Sequence edits to a minibinder against a Micrococcales DUF1905 protein

The target was a DUF1905 domain-containing protein from Micrococcales.

Target sequence: MIVRFEGEVYRWEARTDSDWYFVALPPDLSEEIRETQTYRRGFGGVRVDATIGSSTWRTSIFPQSGGVYVLPLKRAVRDAEGIAPDGVVLVDLLVLDA

Starting binder sequence: EISYEYMLSRFLRAAERSPRAAEREVERFFRFMDKLSPREIRDYFRGLIDFAENVVEDEEDKRLARELLREIIERFPDALSGFLQ

Computed backbone of the complex, before any changes:
């Protein structure tokens, strides 16, 4: 399953001077991905290959309250693609176990 | 109900304050996991490893996360004896 979406980057304050960065998938897309999962693994992580610009990396998307998935944006990707803390990103996902 | 970012962030913030605060958060993890079946413990633990690997960037935080994972393995050996650290 290959999907594309646009989203705003948001910051999670993990601790003083340490933040984690995510982008939320649209609710409709999150539901589509959840429906392709024939088996619920653990507490809901889904393995993906993510692409932003020229960066492609293997990671997982994770469910939040309400069933929306979030994609972590690791520092190497943010630096390589010039992703601002409040920026907008265009994301391609390949869902690996669908 | 339990989000990985919330649980891990609480542990890391506690560890920043003191070793005793970190120990209290470890006990909170244990109380949560005590309610789970062995399969649920394995599934949760696999998810926590995956979350920490994909989200935690700071090297000291990675070290602390690994220490937490080791303590969980030691607490639930029947469920987790097959995992490598």
């Amino acid at each position: 399953m290959i999907v594309r979406f646009e989203g705003e980057v948001y910051r999670w304050e993990a601790r003083t001077d340490s933040d984690w960065y995510f982008v939320a998938l649209p609710p409709d897309l999150s539901e589509e991905i959840r429906e392709t999962q024939t088996y619920r693994r653990g507490f809901g992580g889904v393995r993906v290959d993510a692409t932003i610009g020229s960066s492609t990396w293997r990671t997982s998307i994770f469910p939040q309250s309400g069933g929306v998935y979030v994609l972590p944006l690791k520092r190497a990707v943010r630096d390589a693609e010039g992703i601002a803390p409040d920026g907008v990103v265009l994301v391609d996902l390949l869902v690996l176990d669908a | 109900e339990i989000s990985y970012e919330y649980m891990l962030s609480r542990f890391l913030r506690a560890a920043e304050r003191s070793p005793r605060a970190a120990e209290r958060e470890v006990e909170r993890f244990f109380r949560f996991m005590d309610k789970l079946s062995p399969r649920e413990i394995r599934d949760y633990f696999r998810g926590l490893i995956d979350f920490a690997e994909n989200v935690v960037e700071d090297e000291e935080d990675k070290r602390l996360a690994r220490e937490l994972l080791r303590e969980i393995i030691e607490r639930f050996p029947d469920a987790l004896s097959g995992f490598l650290q």

All structures were predicted and each edit was judged by a computed score for the interface, so nothing here was measured.

The first mutant carried D50S, in helix 3 of the binder, and was far inferior to the starting design by the score. Asp50 had formed a salt bridge with target Arg47 and a hydrogen bond with target Ser60. With the shorter, uncharged serine, the binder could not be placed reliably on the target. This suggested that the site suited aspartate, without showing which contact mattered. The starting design remained the parent sequence.

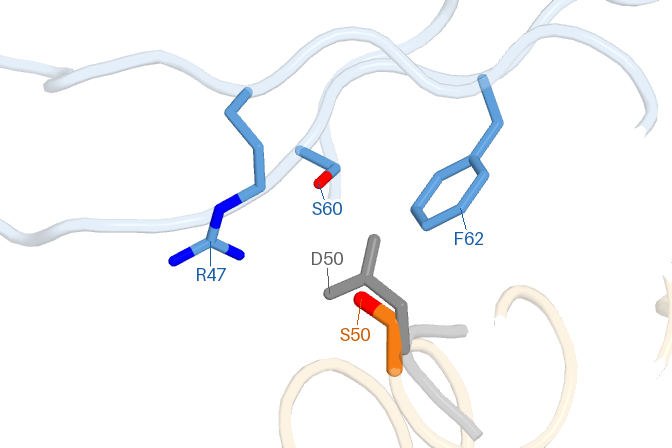
D50S overlaid on the parent pose near target Arg47, Ser60 and Phe62, with the old side chain in gray, the new one in orange and target residues in blue. Only one of the repeated predictions is pictured each time, with dashes for its possible hydrogen bonds; a bond that most other predictions lack is treated as absent in the text.

E5R, in helix 1, gave a mutant that was far superior by the score. Glu5 had rested against target Trp12 and Trp20 and hydrogen-bonded to Gln64. Arg5 kept both tryptophan contacts and also reached target Phe22, while binder Glu16 gained a contact with target Arg15. A long, positively charged side chain can lie favorably across aromatic rings, which probably suited this cluster better than a carboxylate did. The mutant became the parent sequence.

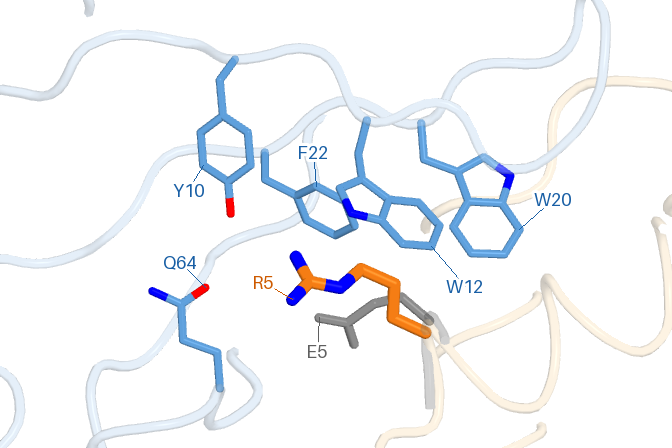
E5R with target Tyr10, Trp12, Trp20, Phe22 and Gln64.

The helix 3 combination R39E + D43T + N54D scored as markedly inferior to the parent sequence. Arg39 and Asp43 had only grazed target Tyr39 and Gly42, respectively, and neither replacement held a consistent contact. Asp54 retained the hydrogen bond from Asn54 to target Thr59 but lost its packing against Pro72, and binder Arg5 no longer reached target Phe22. This mutant alone could not assign the loss to one edit, and it was dropped.

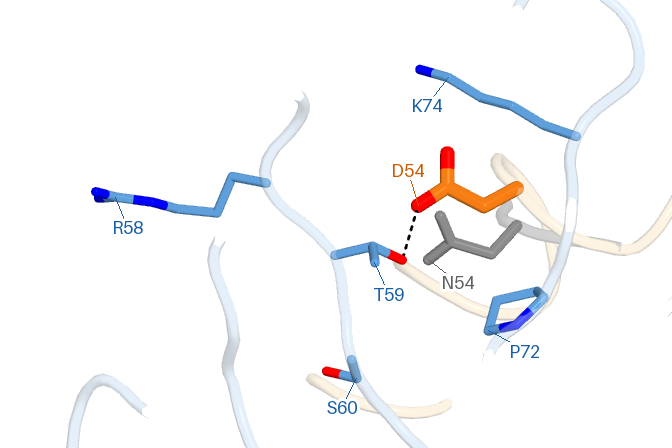
N54D with target Thr59, Ser60, Pro72 and Lys74.

With S9T + E53R + N54D, the design was superior by the score. In helix 1, Ser9 had touched target Trp12, Ala14 and Trp20 and hydrogen-bonded to the Ala14 backbone. Thr9 lay against Trp12 and Ala14 and bonded to Trp12 instead. In helix 3, Asp54 formed a salt bridge with target Arg47, packed against Thr59 and hydrogen-bonded to the side chain and backbone of Ser60. Arg53 replaced a glutamate with no lasting contact and sat near the like charge of target Arg47.

Elsewhere, binder Glu57 exchanged its salt bridge with target Arg78 for contacts with Lys74 and the Arg75 backbone. Binder Phe32 lost contact with target Phe43, and binder Asp50 lost its bridge to target Arg47. The polar network around Asp54 was a plausible source of the gain, but no edit was isolated. All three passed into the parent sequence.

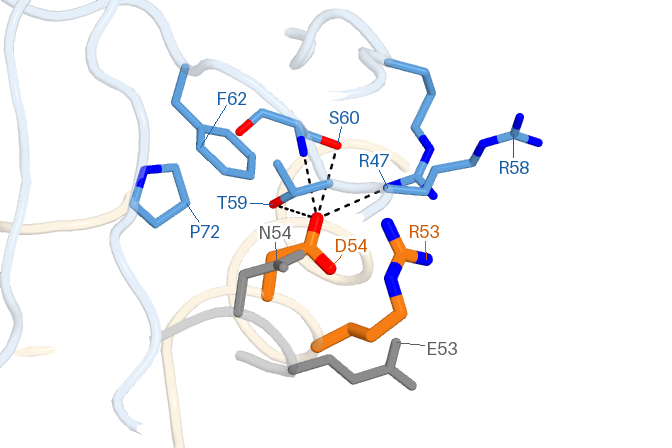
N54D and E53R with target Arg47, Thr59, Ser60 and Phe62.

Y44V, in helix 3, left the score essentially unchanged. Tyr44 had leaned on target Phe43, and valine maintained that contact while also touching Gly42, so a smaller nonpolar group appeared sufficient. Binder Glu57 recovered its bridge to target Arg78, whereas binder Asp54 lost its bridge to target Arg47 and one bond to Ser60, and binder Glu16 lost a bond to target Thr16. The parent sequence kept Tyr44.

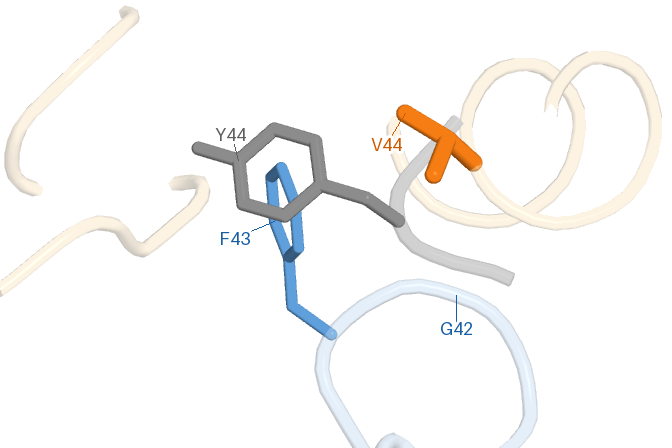
Y44V beside target Gly42 and Phe43.

By the score, D50I + D54W + V55F was greatly inferior. In the parent sequence, Asp50 lay against target Phe62, Asp54 engaged target Arg47, Thr59 and Ser60, and Val55 fitted against target Trp20, Phe22 and Pro72. The mutant yielded no dependable complex and was discarded. Removing two carboxylates while adding bulk along one face of helix 3 probably spoiled both polar pairing and fit, although the effects could not be separated.

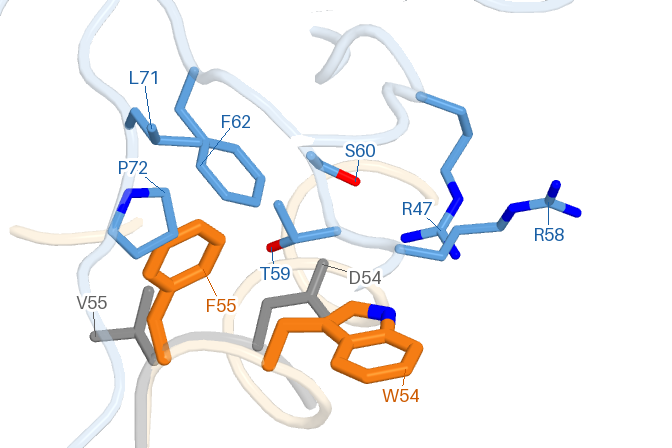
D54W and V55F overlaid on the parent pose near target Arg47, Thr59, Ser60, Phe62 and Pro72.

The mutant L12E + R13Q + V56R was also far inferior by the score. Leu12 in helix 1 and Val56 in the loop after helix 3 had both covered target Trp20, while Arg13 had hydrogen-bonded to the backbone of target Glu13 and Ala14. No reliable binding arrangement was predicted, and the edits were not kept. Placing charges where two nonpolar side chains had met the tryptophan was a likely cause, as was disturbing the backbone bonds.

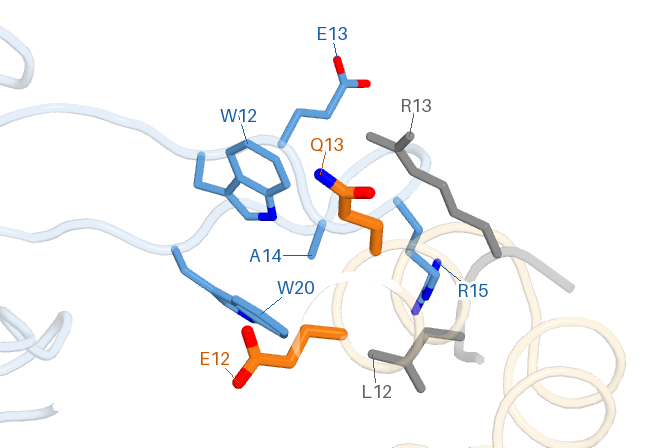
R13Q and L12E overlaid on the parent pose near target Glu13, Ala14, Arg15 and Trp20.

I2L, near the binder's amino terminus, was neither superior nor inferior by the score. Ile2 had made no persistent contact, and leucine only brushed target Phe43. An exchange between similar side chains at the edge of the interface apparently mattered little, and Ile2 was retained.

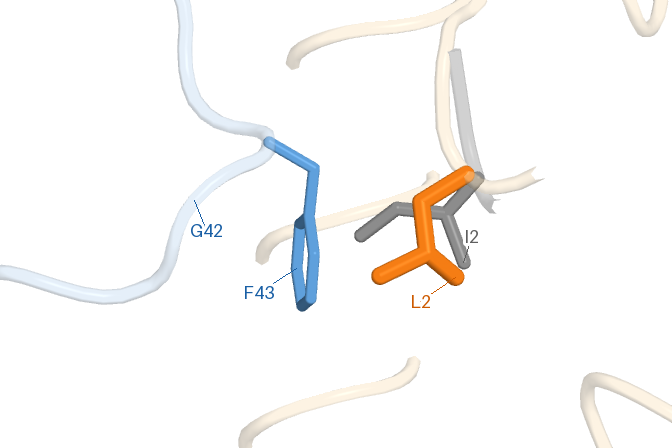
I2L near target Gly42 and Phe43.

D43T on its own proved superior by the score. Asp43, in helix 3, had made only glancing contact with target Tyr39, Phe43 and Gly44, whereas Thr43 packed against both aromatic residues. Threonine is uncharged and carries a methyl group, which probably made it a better neighbor for these rings. Binder Leu36 also gained contact with target Phe43, binder Asp54 reached target Phe62, and binder Arg53 made a backbone hydrogen bond with target Lys74, although binder Glu57 stopped packing against target Arg75. D43T joined the parent sequence, showing that the earlier R39E + D43T + N54D mutant had concealed a potentially useful edit.

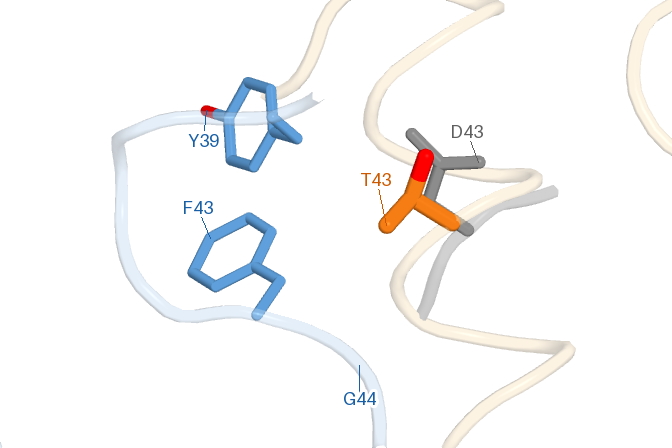
D43T with target Tyr39, Phe43 and Gly44.

Combining Y4F + L36F + D50S made the design much inferior by the score. Tyr4, in helix 1, had contacted target Gly44 and Phe62 and hydrogen-bonded to the Gly44 backbone. Leu36, in the loop before helix 3, had touched target Phe43, and Asp50 had touched target Phe62. The mutant had no well-defined placement and was set aside. Loss of the tyrosine hydroxyl or added bulk at position 36 may have contributed, but D50S had already caused a similar failure alone.

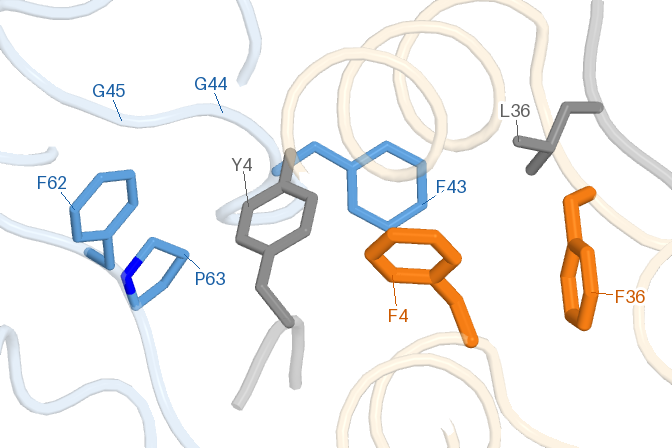
Y4F and L36F overlaid on the parent pose near target Phe43, Gly44 and Phe62.

T9V + E40M + D50Y likewise came out far inferior by the score. Valine lacked the hydroxyl with which Thr9 had bonded to target Trp12. Methionine could not reproduce the salt bridge from Glu40, in helix 3, to target Arg41, and was a poor substitute in its hydrogen bond to Tyr39. Tyrosine put a large ring where Asp50 had met target Phe62. No trustworthy complex emerged to distinguish these possible causes, and the parent sequence stood.

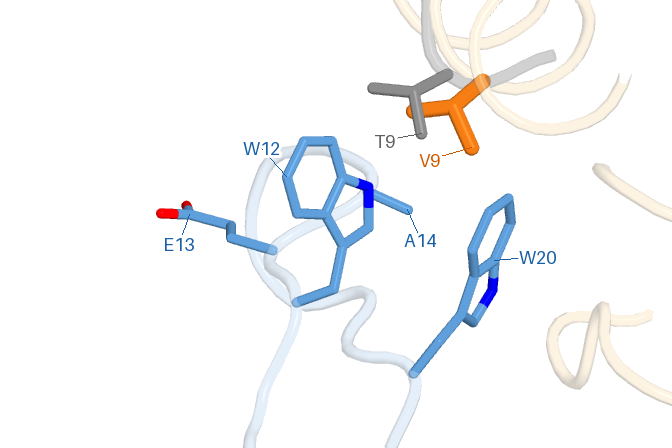
T9V overlaid on the parent pose near target Trp12, Ala14 and Trp20.

The single edit R39E was markedly inferior by the score and was not retained. Arg39 had packed against target Tyr39, and glutamate hydrogen-bonded to that residue instead. Farther away, target Arg47 switched its salt bridge from binder Asp54 to Asp50, binder Arg53 lost its backbone bond with target Lys74, and binder Thr9 lost its packing against target Trp12. The local contacts did not explain so large a drop. Both mutants containing R39E had fared badly, however, suggesting that a negative charge was poorly tolerated here.

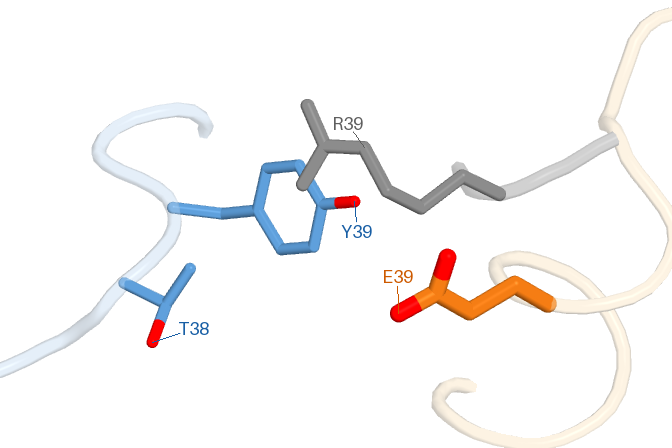
R39E beside target Thr38 and Tyr39.

When D50S was applied alone to the current parent sequence, the result was again far inferior by the score. The binder could not be positioned with confidence, and Asp50 was kept. By this stage the aspartate lay against target Phe62 and no longer bridged to Arg47, so loss of that bridge could not account for both D50S results. Its shape, or its charge in the vicinity of target Arg47, may have mattered more than any single bond.

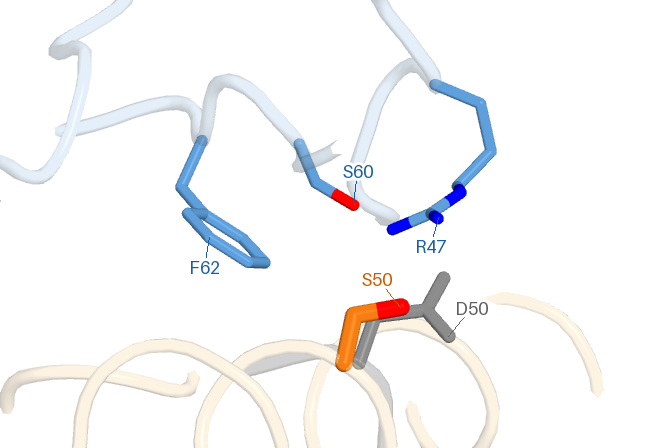
D50S overlaid on the parent pose near target Arg47, Ser60 and Phe62.

The score placed Y4F + M33L + D50S as greatly inferior to the parent sequence. The binder adopted a different pose, in which Phe4 and Ser50 held none of the former contacts with target Gly44 and Phe62. Position 33, in helix 2, had no stable target contact before or after. D50S could have been enough to explain the loss, so little could be concluded about the other two edits, and none was carried forward.

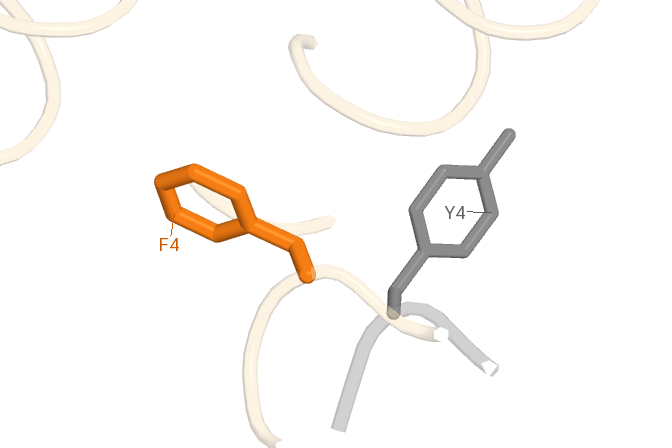
Y4F with the parent binder overlaid on the new pose, where no target residue was near enough to draw.

R39K produced a mutant about equal to the parent sequence by the score. Lysine did not maintain the contact that Arg39 had made with target Tyr39, which implied that this packing was dispensable. Taken with R39E, the result pointed to charge as the more important property at this position. Arg39 stayed in place.

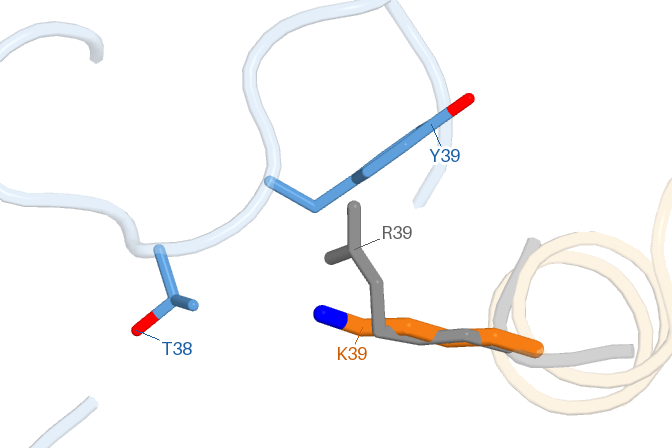
R39K beside target Thr38 and Tyr39.

G47W, in helix 3, was far inferior by the score. Binder Gly47 had been in light contact with target Gly44, Gly45 and Phe62, and with tryptophan no convincing complex was predicted. The helix probably passed too close to the target loop to accommodate an indole ring. The edit was rejected.

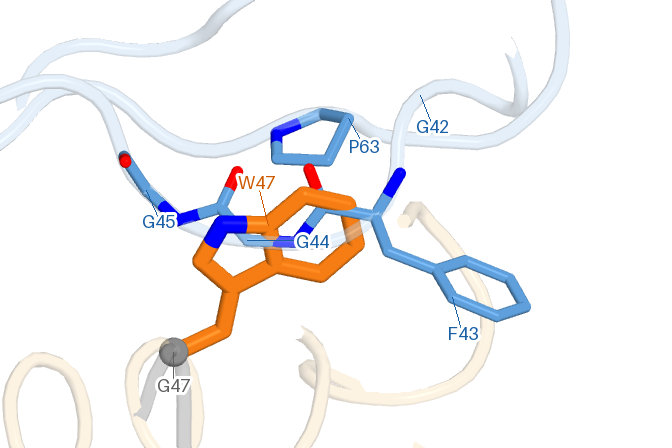
G47W overlaid on the parent pose near target Phe43, Gly44, Gly45 and Pro63.

At the same position, G47Y gave a much inferior score and was not adopted. Tyrosine also left the binder without a reliable placement, consistent with a shortage of room opposite target Gly44 and Gly45. The sparse contacts of the glycine thus did not appear to mark a cavity that a ring could fill, although small replacements were not tested.

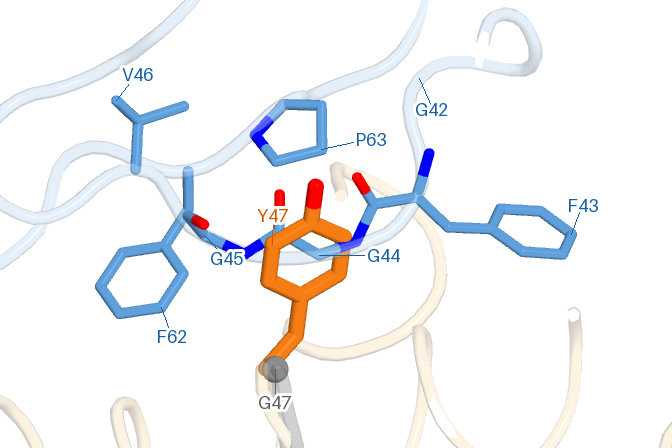
G47Y overlaid on the parent pose near target Phe43, Gly44, Gly45 and Phe62.

The E57W mutant, edited in the loop after helix 3, was strongly inferior by the score. Glu57 had lain against target Lys74 and hydrogen-bonded to the Arg75 backbone. Tryptophan removed an acidic group beside this basic stretch and added considerable bulk, either of which might explain why no dependable pose was found. The parent sequence kept Glu57.

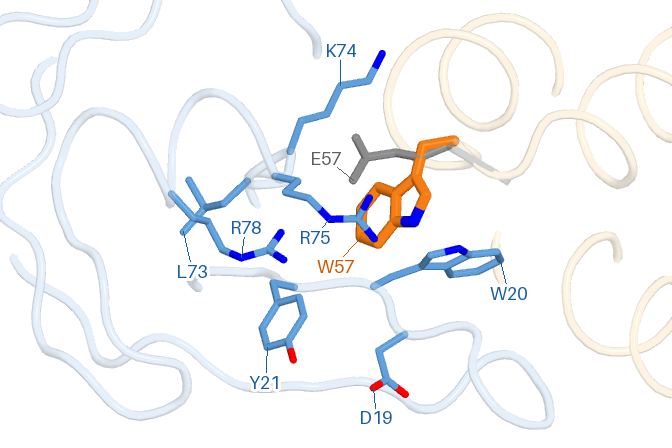
E57W overlaid on the parent pose near target Trp20, Lys74, Arg75 and Arg78.

V55W, at the end of helix 3, scored as far inferior and was discarded. Val55 had nestled against target Trp20, Phe22 and Pro72, and the mutant could not be confidently placed. Tryptophan was probably too large for this hydrophobic site, an interpretation that also fitted the earlier mutant containing V55F.

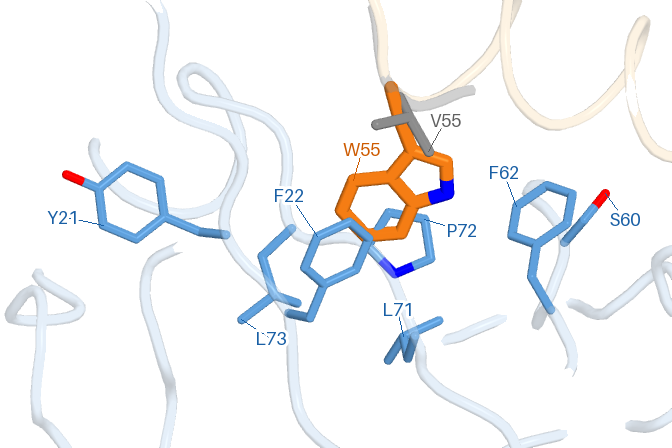
V55W overlaid on the parent pose near target Phe22, Phe62, Leu71 and Pro72.

The best design overall carried E5R + S9T + D43T + E53R + N54D. It was far superior to the starting design by the score, and its interface was predicted with confidence.

Final binder sequence: EISYRYMLTRFLRAAERSPRAAEREVERFFRFMDKLSPREIRTYFRGLIDFARDVVEDEEDKRLARELLREIIERFPDALSGFLQ

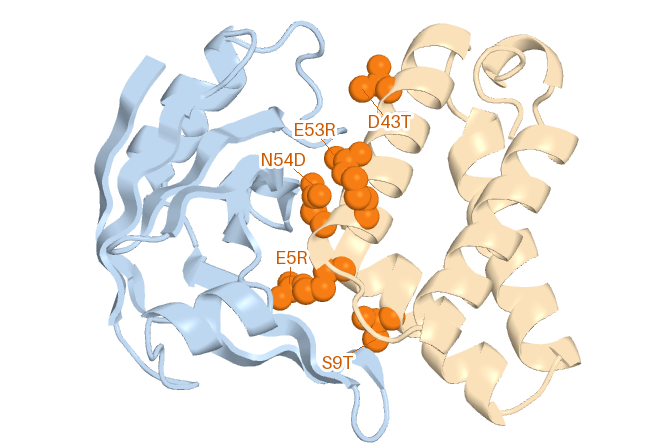
The final complex, with the target in pale blue, the binder in pale orange and side chains that differ from the start as orange spheres.

The predictions favored a binder that covered the target's aromatic residues with closely fitting side chains. Binder Leu8, Leu12, Phe51, Val55 and Val56 formed a nonpolar surface around target Trp20, and arginine at position 5, the most beneficial single edit, spanned target Trp12, Trp20 and Phe22. Target Phe43 was met by binder Phe32, Leu36, Thr43 and Tyr44. There, neutral threonine was preferred to aspartate at position 43, while position 44 accepted valine as readily as tyrosine.

Around these patches, the favored design set acidic residues against the target's basic ones: binder Asp54 with target Arg47, Glu40 with target Arg41, Glu57 with target Lys74 and Arg75, and Glu16, Asp58 and Asp61 with target Arg15. Binder Tyr4, Thr9 and Arg13 added hydrogen bonds, although most of these polar residues were not tested individually. The predictions also favored keeping aspartate at binder position 50 and a positive charge at 39. They argued against glutamate at 39, against large aromatic side chains at 47, 55 and 57 and, less certainly, against charged replacements for the nonpolar residues at 12 and 56.